The target is a YbaK/prolyl-tRNA synthetase associated region from Actinomycetes: MSVSEVPRLAAEDAAARGLAIEFVAREGSGPPVDGRVGGVRVAKTVVVQRGEEFVFVITDLAARFSWPKLRAVLGVNRVSLPTADEVLAATGYERGSISPIGAHTPWPVVLDAGLRGERIAVGSGSHGWAIVVEADALAKAYGATIADVVPD

The starting binder is a nanobody of 125 residues: EVQLLESGGGLVQPGGSLRLSCAASGRTESVRIMGWFRQAPGKGREFVATITWVLGLTYYGDSVKGRFTISRDNSKNTAYLQMNSLRAEDTAVYYCAAADYVLVGPLDEDRVHYWGQGTQVTVSS

This is the structural model for those sequences.
């Protein structure tokens, strides 16, 4: 696989939505040394499941999300973590490369309020690439719910 | 180590058309995106258009959308700007720009890695 090629699905989805993004090459598959890629903060995307629906939850890399806050935001009593195979089937993306950008299905997006106003690095669908994007622009492009979903 | 050479500028009447070319030479494997800026007298440089080199995804500034078309020919390392329905306010020096990273969206002037020397476009009745 050539790491010199940017992920087509992510590039095409962003273009279709009018979402400005930049691709940044990654040199390894491990976590960023100082929590940054391309000079910006890294956000992580966790896929959760409410019934048969999947949801992208985006938080700062260092944060854990709060299950009670997430259930309240999603309006449900139960939220679960799908298996790696279920995530791959639902999104087309492997763990470590997940984001809503270019995913198979436009599942709902929750963006942690702590990312508002930030430039962040997110997954691209390829382990060789990260995407730098304005968090507010990503939220607008995907109709994200912006809410506080991290512990106090 | 990448040189960009514009051509195709000139004098044209309002409503007319011109096609600009920008040929890249040198270490062209470094070029991942190409685009155009323009600078009217007494103004700063204005973003016009970009094209991603491999995928051909395009993005246009609001003032030219619908009238200008950017394209590229990978085999000739050349980008083109087809300018239709030209107006007096399109009068400017047009600069080819290139960068060694990939973006979808407007290219920031401060992050351009390679500039051409510019070609004059004058729209005058």
């Amino acid at each position: 696989m050539s790491v010199s090629e940017v992920p087509r699905l992510a590039a095409e989805d962003a273009a279709a939505r009018g979402l400005a993004i930049e691709f940044v090459a990654r040199e390894g598959s491990g976590p960023p040394v100082d929590g940054r890629v391309g000079g910006v903060r890294v956000a992580k995307t966790v896929v959760v499941q409410r019934g048969e629906e999947f949801v992208f939850v985006i938080t700062d890399l260092a944060a854990r999300f709060s299950w009670p806050k997430l259930r309240a935001v999603l309006g449900v009593n139960r939220v679960s973590l799908p298996t790696a195979d279920e995530v791959l089937a639902a999104t087309g993306y492997e763990r470590g490369s997940i984001s809503p950008i270019g995913a198979h299905t436009p599942w709902p997006v929750v963006l942690d309020a702590g990312l508002r106003g930030e430039r962040i690095a997110v997954g691209s669908g390829s382990h060789g690439w990260a995407i730098v994007v304005e968090a507010d622009a990503l939220a607008k492009a995907y109709g994200a719910t912006i809410a506080d979903v991290v512990p106090d | 180590e990448v040189q960009l050479l514009e051509s195709g500028g000139g004098l044209v009447q309002p409503g007319g058309s011109l096609r600009l070319s920008c040929a890249a030479s040198g270490r062209t494997e470094s070029v991942r995106i190409m685009g155009w800026f323009r600078q009217a007298p007494g103004k700063g440089r204005e973003f016009v258009a970009t094209i991603t080199w491999v995928l051909g995804l395009t993005y246009y500034g609001d003032s030219v959308k619908g009238r200008f078309t950017i394209s590229r020919d990978n085999s000739k390392n050349t980008a083109y700007l087809q300018m239709n329905s030209l107006r007096a306010e399109d009068t400017a020096v047009y600069y080819c720009a290139a960068a060694d990273y990939v973006l979808v969206g407007p290219l920031d002037e401060d992050r351009v890695h390679y500039w051409g020397q510019g070609t004059q476009v004058t729209v005058s009745s």

Residues are numbered sequentially along each chain, without an antibody numbering scheme. All structures and binding outcomes here come from computational prediction, and none has been tested by experiment.

The site lies mostly near the target's N-terminus. A loop containing E5 and V6 leads into a helix bearing R8, A11, E12, A14 and A15, and a second loop, G18 to I21, runs into a strand with E22 and F23. Strand residues R119 and W129 lie nearby. The nanobody's CDR2 (V54, L55, L57) meets the first loop and the helix. Its CDR3 follows the strand, with V102 and V104 making backbone hydrogen bonds to target F23 and I21. Each round makes substitutions in the working design, the best binder so far, and is judged against it.

Round 1 makes L55I, L57I, G105F and R111P. In the binder, L55 rests against target R8, L57 covers target A11, E12 and A15, G105 grazes target A20, and R111 forms a salt bridge with target E22. Computed binding goes down sharply, and the variant has no reliable docked position. Proline cannot keep the salt bridge and restricts the backbone, which may contribute, but the effects of the substitutions cannot be separated.

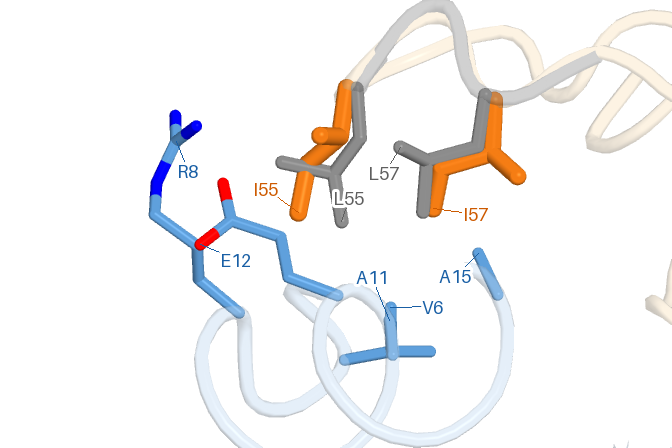
L55I and L57I overlaid on the earlier pose near target R8, A11, E12 and A15, with old side chains gray, new ones orange and target residues blue. These views use one predicted model apiece and draw its polar contacts as dashes; the text counts only contacts that most of the models share.

Round 2 tries L103W and G105R in CDR3, where L103 lies against target E22 and G105 skims target A20. The variant is predicted to bind far more weakly, and its placement is uncertain. Both substitutions add bulk beside V104, so they may disturb its backbone pairing with the target.

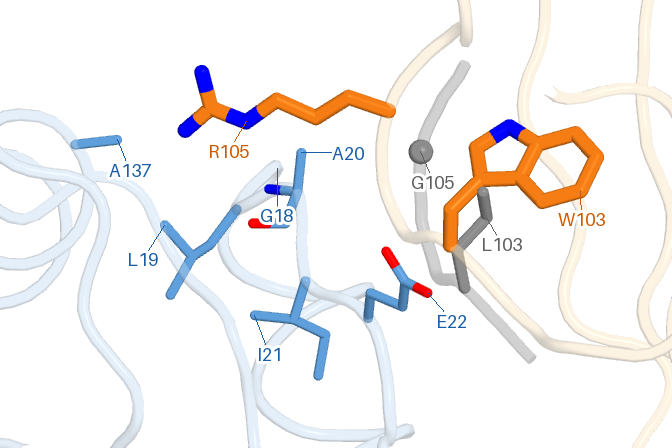
L103W and G105R overlaid on the earlier pose beside target A20, I21 and E22.

Round 3 combines L57D, V102L, G105Q and R111G. L57 sits on the target helix, V102 touches target V6 and F23, G105 is just within reach of target A20, and R111 pairs with target E22. Predicted binding is greatly reduced, with no dependable model of the complex. Plausible costs include the missing salt bridge and an aspartate placed near the like charge of target E12.

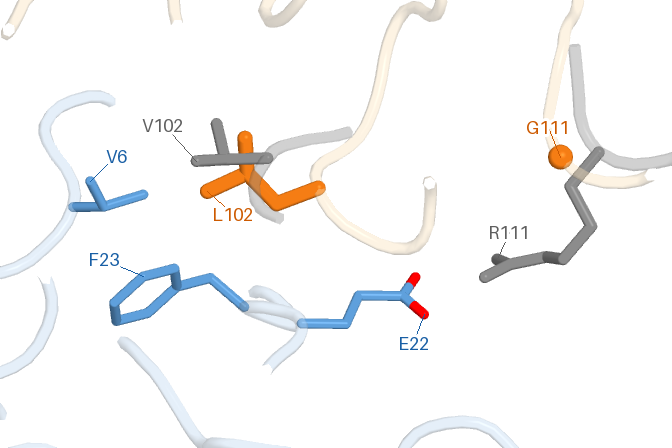
V102L and R111G overlaid on the earlier pose with target V6, E22 and F23.

Round 4 introduces V104F and R111K. V104 nestles among target A11, A14, A15 and I21, while R111 supplies the charge opposite target E22. The pair is computed to be highly unfavorable, and no convincing pose emerges. Phenylalanine may be too large for the space between helix and loop. Lysine keeps the positive charge, but its shorter reach could also matter.

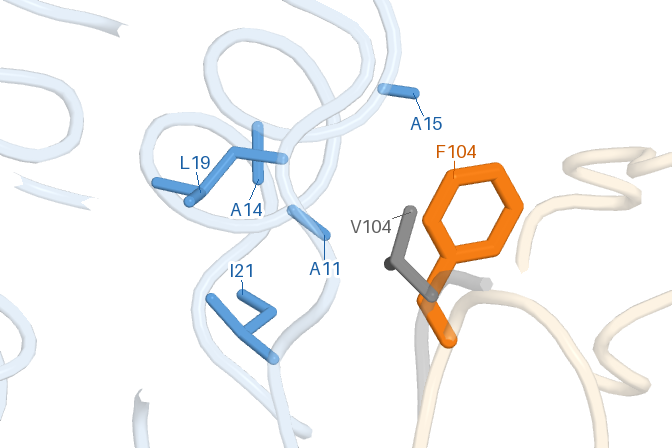
V104F overlaid on the earlier pose among target A11, A14, A15, L19 and I21.

Round 5 makes Y101V and R111F, replacing a ring that leans on target E22 and the arginine that pairs with it. The variant is expected to be a much weaker binder and cannot be placed with confidence. A likely reason is that neither new side chain offers the glutamate a polar partner.

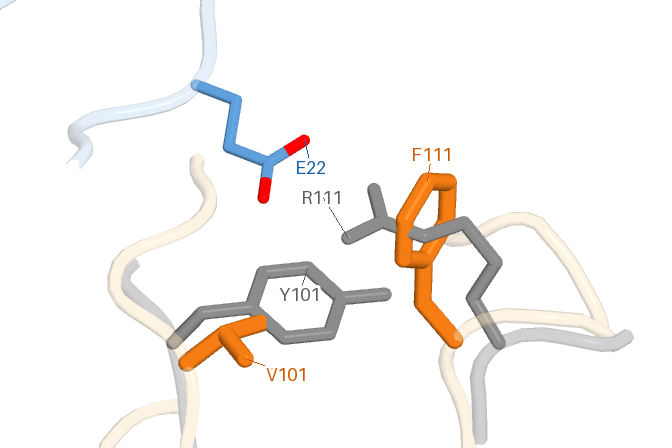
R111F and Y101V overlaid on the earlier pose around target E22.

Round 6 pairs L57Q, at the contact with target A11, E12 and A15, with Y101F, beside target E22. Computed binding drops steeply, leaving the pose unresolved. Glutamine may be too polar for the helix's alanines, though the loss of the tyrosine hydroxyl cannot be ruled out.

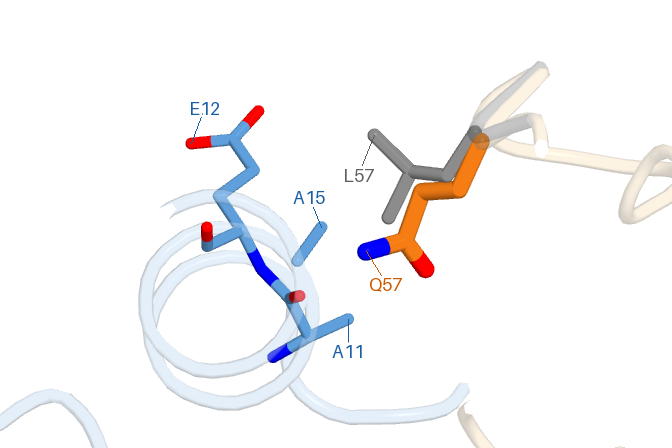
L57Q overlaid on the earlier pose facing target A11, E12 and A15.

Round 7 makes L57R and Y101R, at the positions touching the target helix and target E22 respectively. The variant is predicted to bind much more weakly and has no trustworthy pose. Each arginine has a target glutamate nearby, so opposite charges alone are evidently not enough. A long, charged side chain at 57 may fit the alanine surface poorly.

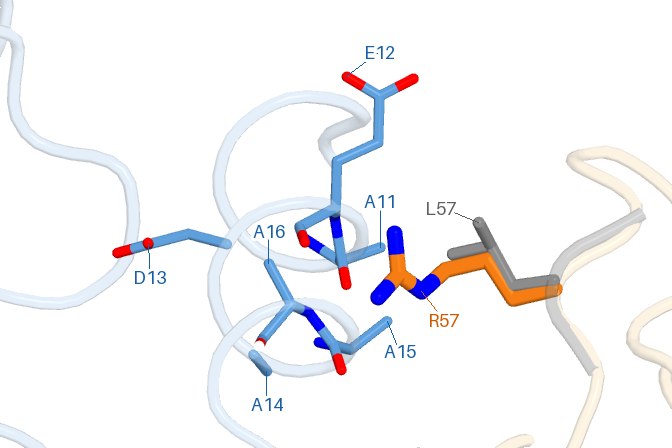
L57R overlaid on the earlier pose along the target helix from A11 to A16.

Round 8 tests L103Q and P106D. L103 contacts target E22, and P106 only brushes target A20. Predicted binding is severely reduced, and the binder finds no definite position. Removing proline may loosen CDR3, while glutamine gives up some nonpolar surface.

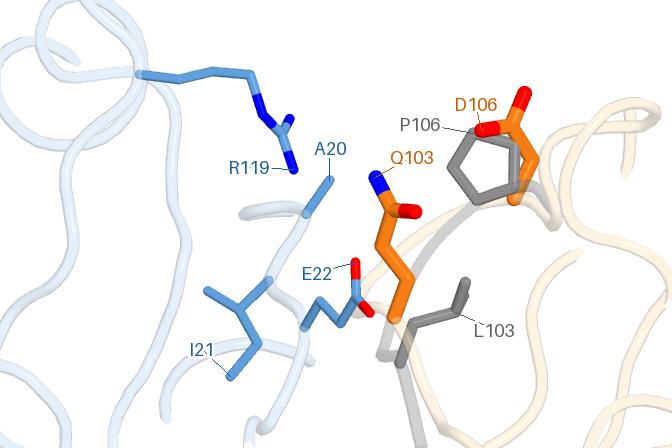
L103Q and P106D overlaid on the earlier pose near target A20, E22 and R119.

Round 9 brings together L55Y, L57F, Y101E and R111T. The leucines lie on the target helix, L55 at R8 and L57 at A11, E12 and A15, while Y101 and R111 both meet target E22. The combination is computed to be very unfavorable, without a credible docked structure. Target E22 loses a positive partner and gains a negative neighbor, a probable penalty, and the rings may crowd the helix.

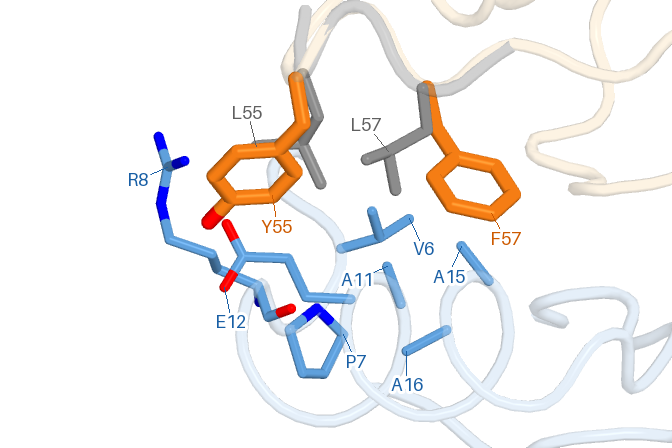
L55Y and L57F overlaid on the earlier pose by target V6, R8, A11, E12 and A15.

Round 10 makes V102A and H113E. V102 touches target V6 and F23, whereas H113 has no lasting target contact. Computed binding falls a long way, and the pose is again uncertain. Alanine can still make backbone hydrogen bonds but probably covers too little of this hydrophobic patch. The starting sequence remains the working design.

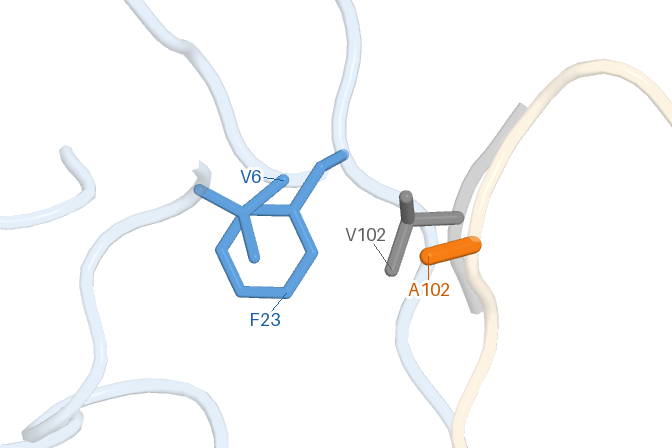
V102A overlaid on the earlier pose next to target V6 and F23.

Round 11 combines R32K, at a CDR1 residue that grazes target S4, with V102L, at the contact with target V6 and F23. Predicted binding is reduced. K32 makes no persistent contact, while L102 keeps valine's interactions and also reaches target W129. These contacts do not readily explain the decline, and the variant is set aside.

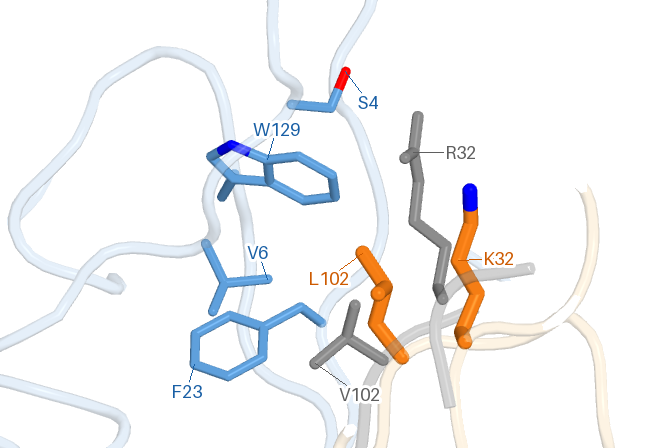
V102L and R32K with target S4, V6, F23 and W129.

Round 12 makes T52L and V102Y. T52 in CDR2 has no regular contact with the target, and V102 lies against target V6 and F23. The variant is predicted to bind more tightly and becomes the working design. Y102 keeps those contacts and the backbone hydrogen bond to F23 and adds target W129, although binder L103 slips off target E22. Since leucine also reached W129, any advantage probably lies in how a flat ring fits among aromatic neighbors. L52 stays clear of the target but could help indirectly.

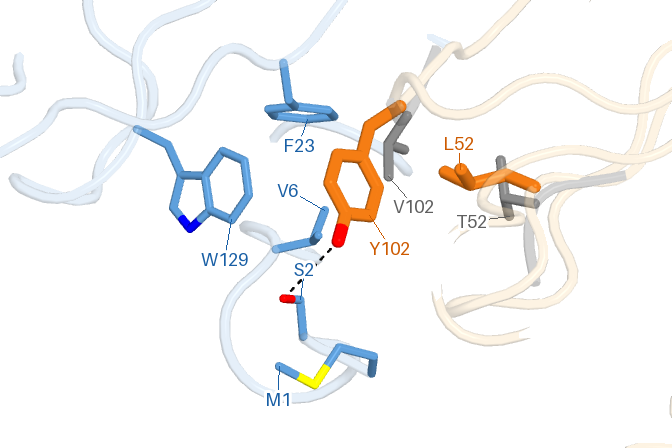
V102Y and T52L with target M1, S2, V6, F23 and W129.

Round 13 changes the same positions with L52D and Y102A. L52 lacks a stable target contact, and Y102 spans target V6, F23 and W129. The result is expected to be a far weaker binder, with no well-defined pose. As in round 10, alanine probably leaves the patch underfilled, though the new charge at 52 may add to the loss.

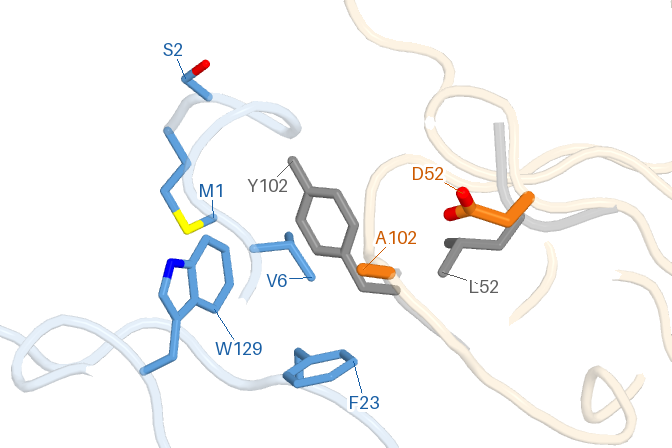
Y102A and L52D near target V6, F23 and W129.

Round 14 tries E29Y and L57D. E29 in CDR1 does not consistently touch the target, and L57 rests on target A11 and E12. Computed binding goes down heavily, and the complex cannot be modelled reliably. Aspartate at 57 again accompanies a large loss, consistent with repulsion from target E12. The round 12 design stays.

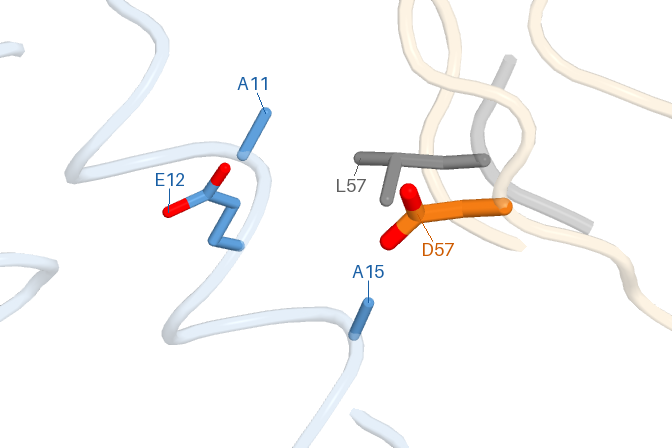
L57D opposite target A11, E12 and A15.

Round 15 makes V54S and L55I in CDR2. In the working design, V54 just reaches target V6, and L55 contacts target V6 and R8. Predicted binding is improved, and both substitutions are carried forward. S54 forms a hydrogen bond to the backbone of target S4. I55 lies against target E5, V6 and R8, and its backbone hydrogen bonds to R8. Binder T28 and V31 also engage the target's first residues, M1 and S2. The gain may come from these polar contacts along the N-terminal segment. L55I also appeared in round 1, so its value cannot be read from either combination alone.

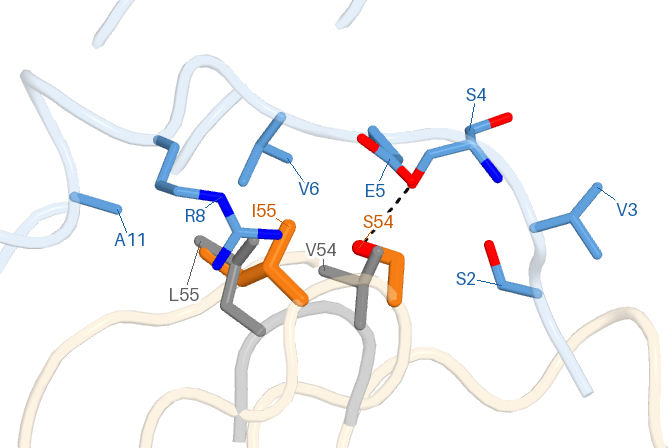
L55I and V54S along target S4, E5, V6 and R8.

Round 16 combines M34L, S54A, L57E and Y101A. Binder M34 touches target M1, S54 bonds to the target S4 backbone, L57 covers target A11, E12 and A15, and Y101 leans on target E22. The set is computed to be strongly unfavorable and is discarded. L34 and A54 lose their hold on the target, A101 hardly reaches E22, and E57 sits close to the like charge of target E12. Binder T28 and V31 release the N-terminus, although L103 regains E22. Repulsion and lost contacts probably act together.

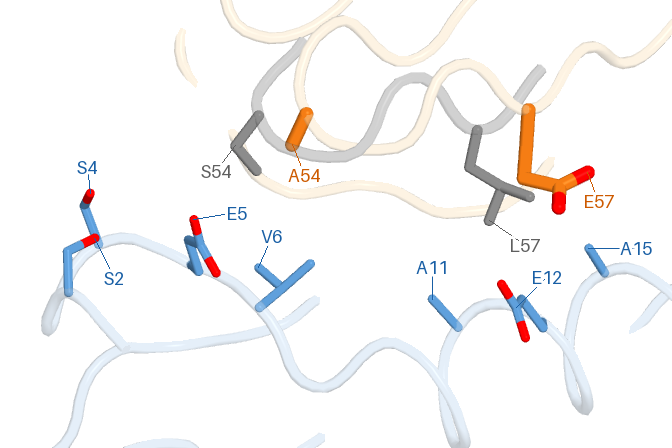
L57E and S54A with target S4, V6, A11, E12 and A15.

Round 17 introduces E29S, L57V, D100R and Y101R. Binder E29 skims target M1 and S2, L57 sits on target A11, E12 and A15, D100 has no sustained contact, and Y101 touches target E22. Computed binding goes up, making this the working design. R101 lies along E22 and forms a salt bridge with it. V57 keeps A11 and E12, while binder Y59 takes over A15 and reaches target G18. L103 returns to E22, T28 and V31 leave the N-terminus, and neither S29 nor R100 holds a contact.

The new salt bridge is an attractive explanation, but it is not tested alone. Y101R also featured in round 7, with arginine at 57 and an earlier background, which suggests that its benefit depends on the accompanying residues.

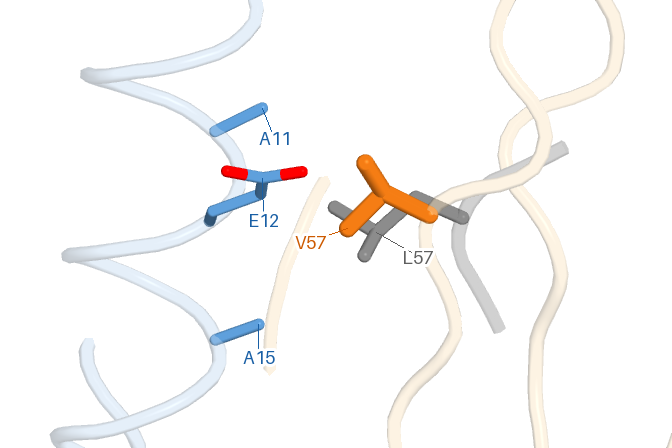
L57V against the target helix at A11, E12 and A15.

Round 18 makes Y59N, Y102R, V104I and P106Q. Y59 contacts target A15 and G18, Y102 spans target V6, F23 and W129, V104 sits among target A11, A15, I21 and F23, and P106 rests on target G18 and A20. The variant is predicted to bind far more weakly and is not kept. The backbone bonds to F23 and I21 survive, but N59 only grazes A15, R102 loses V6, I104 trades F23 for A14, and Q106 disengages. Binder V57 leaves target E12, and R111 loses its salt bridge. New contacts with target M1 do not compensate, suggesting that backbone pairing needs well-fitted side chains around it.

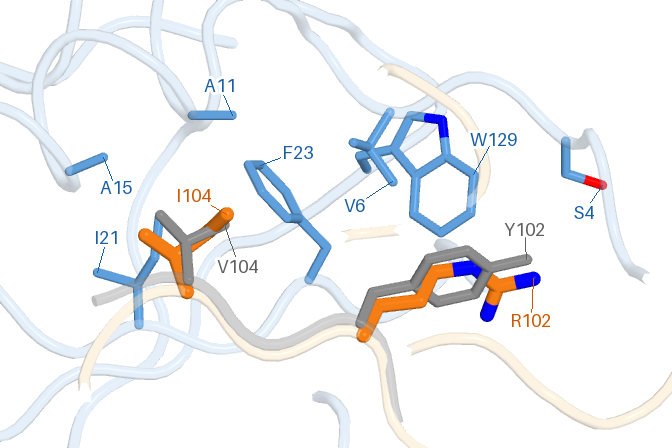
V104I and Y102R with target V6, A11, A15, I21, F23 and W129.

The best design overall is that of round 17, carrying E29S, T52L, V54S, L55I, L57V, D100R, Y101R and V102Y. Its interface is modelled with confidence, and it is predicted to bind far more tightly than the starting nanobody.

Its sequence is: EVQLLESGGGLVQPGGSLRLSCAASGRTSSVRIMGWFRQAPGKGREFVATILWSIGVTYYGDSVKGRFTISRDNSKNTAYLQMNSLRAEDTAVYYCAAARRYLVGPLDEDRVHYWGQGTQVTVSS

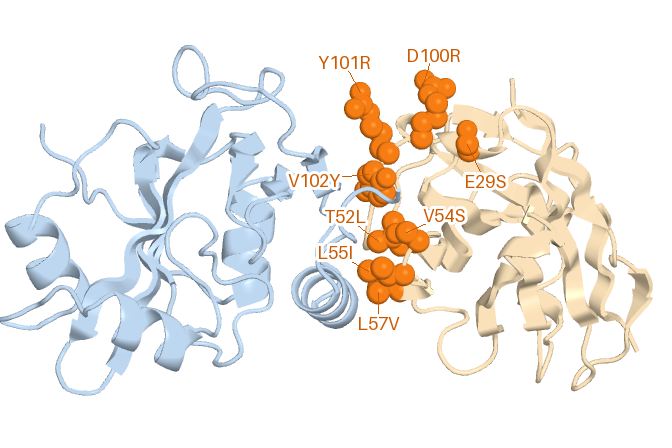
The final complex, with the target pale blue, the binder pale orange and side chains that differ from the start as orange spheres.

For this target, the predictions favor a CDR3 that pairs its backbone with target I21 and F23 through positions 104 and 102. They favor an aromatic ring at 102, against target V6, F23 and W129, and a compact valine at 104, beside the helix. Target E22 is best served by arginines at 101 and 111 with leucine at 103, even though R111 also lies near the like charge of target R119. In CDR2, the preferred residues are aliphatic at 55 and 57, covering the target from E5 to E12, with serine at 54. Y59 and P106 complete the interface around target A15, G18 and A20. Contacts with the target's first two residues appear dispensable.

The predictions disfavor acidic residues facing target E12 or E22, polar or charged side chains at 57, alanine at 102, added bulk at 104 and 105, and replacement of P106 or R111. Because every substitution is made alongside others, these preferences are inferences from combinations, strongest where a pattern recurs.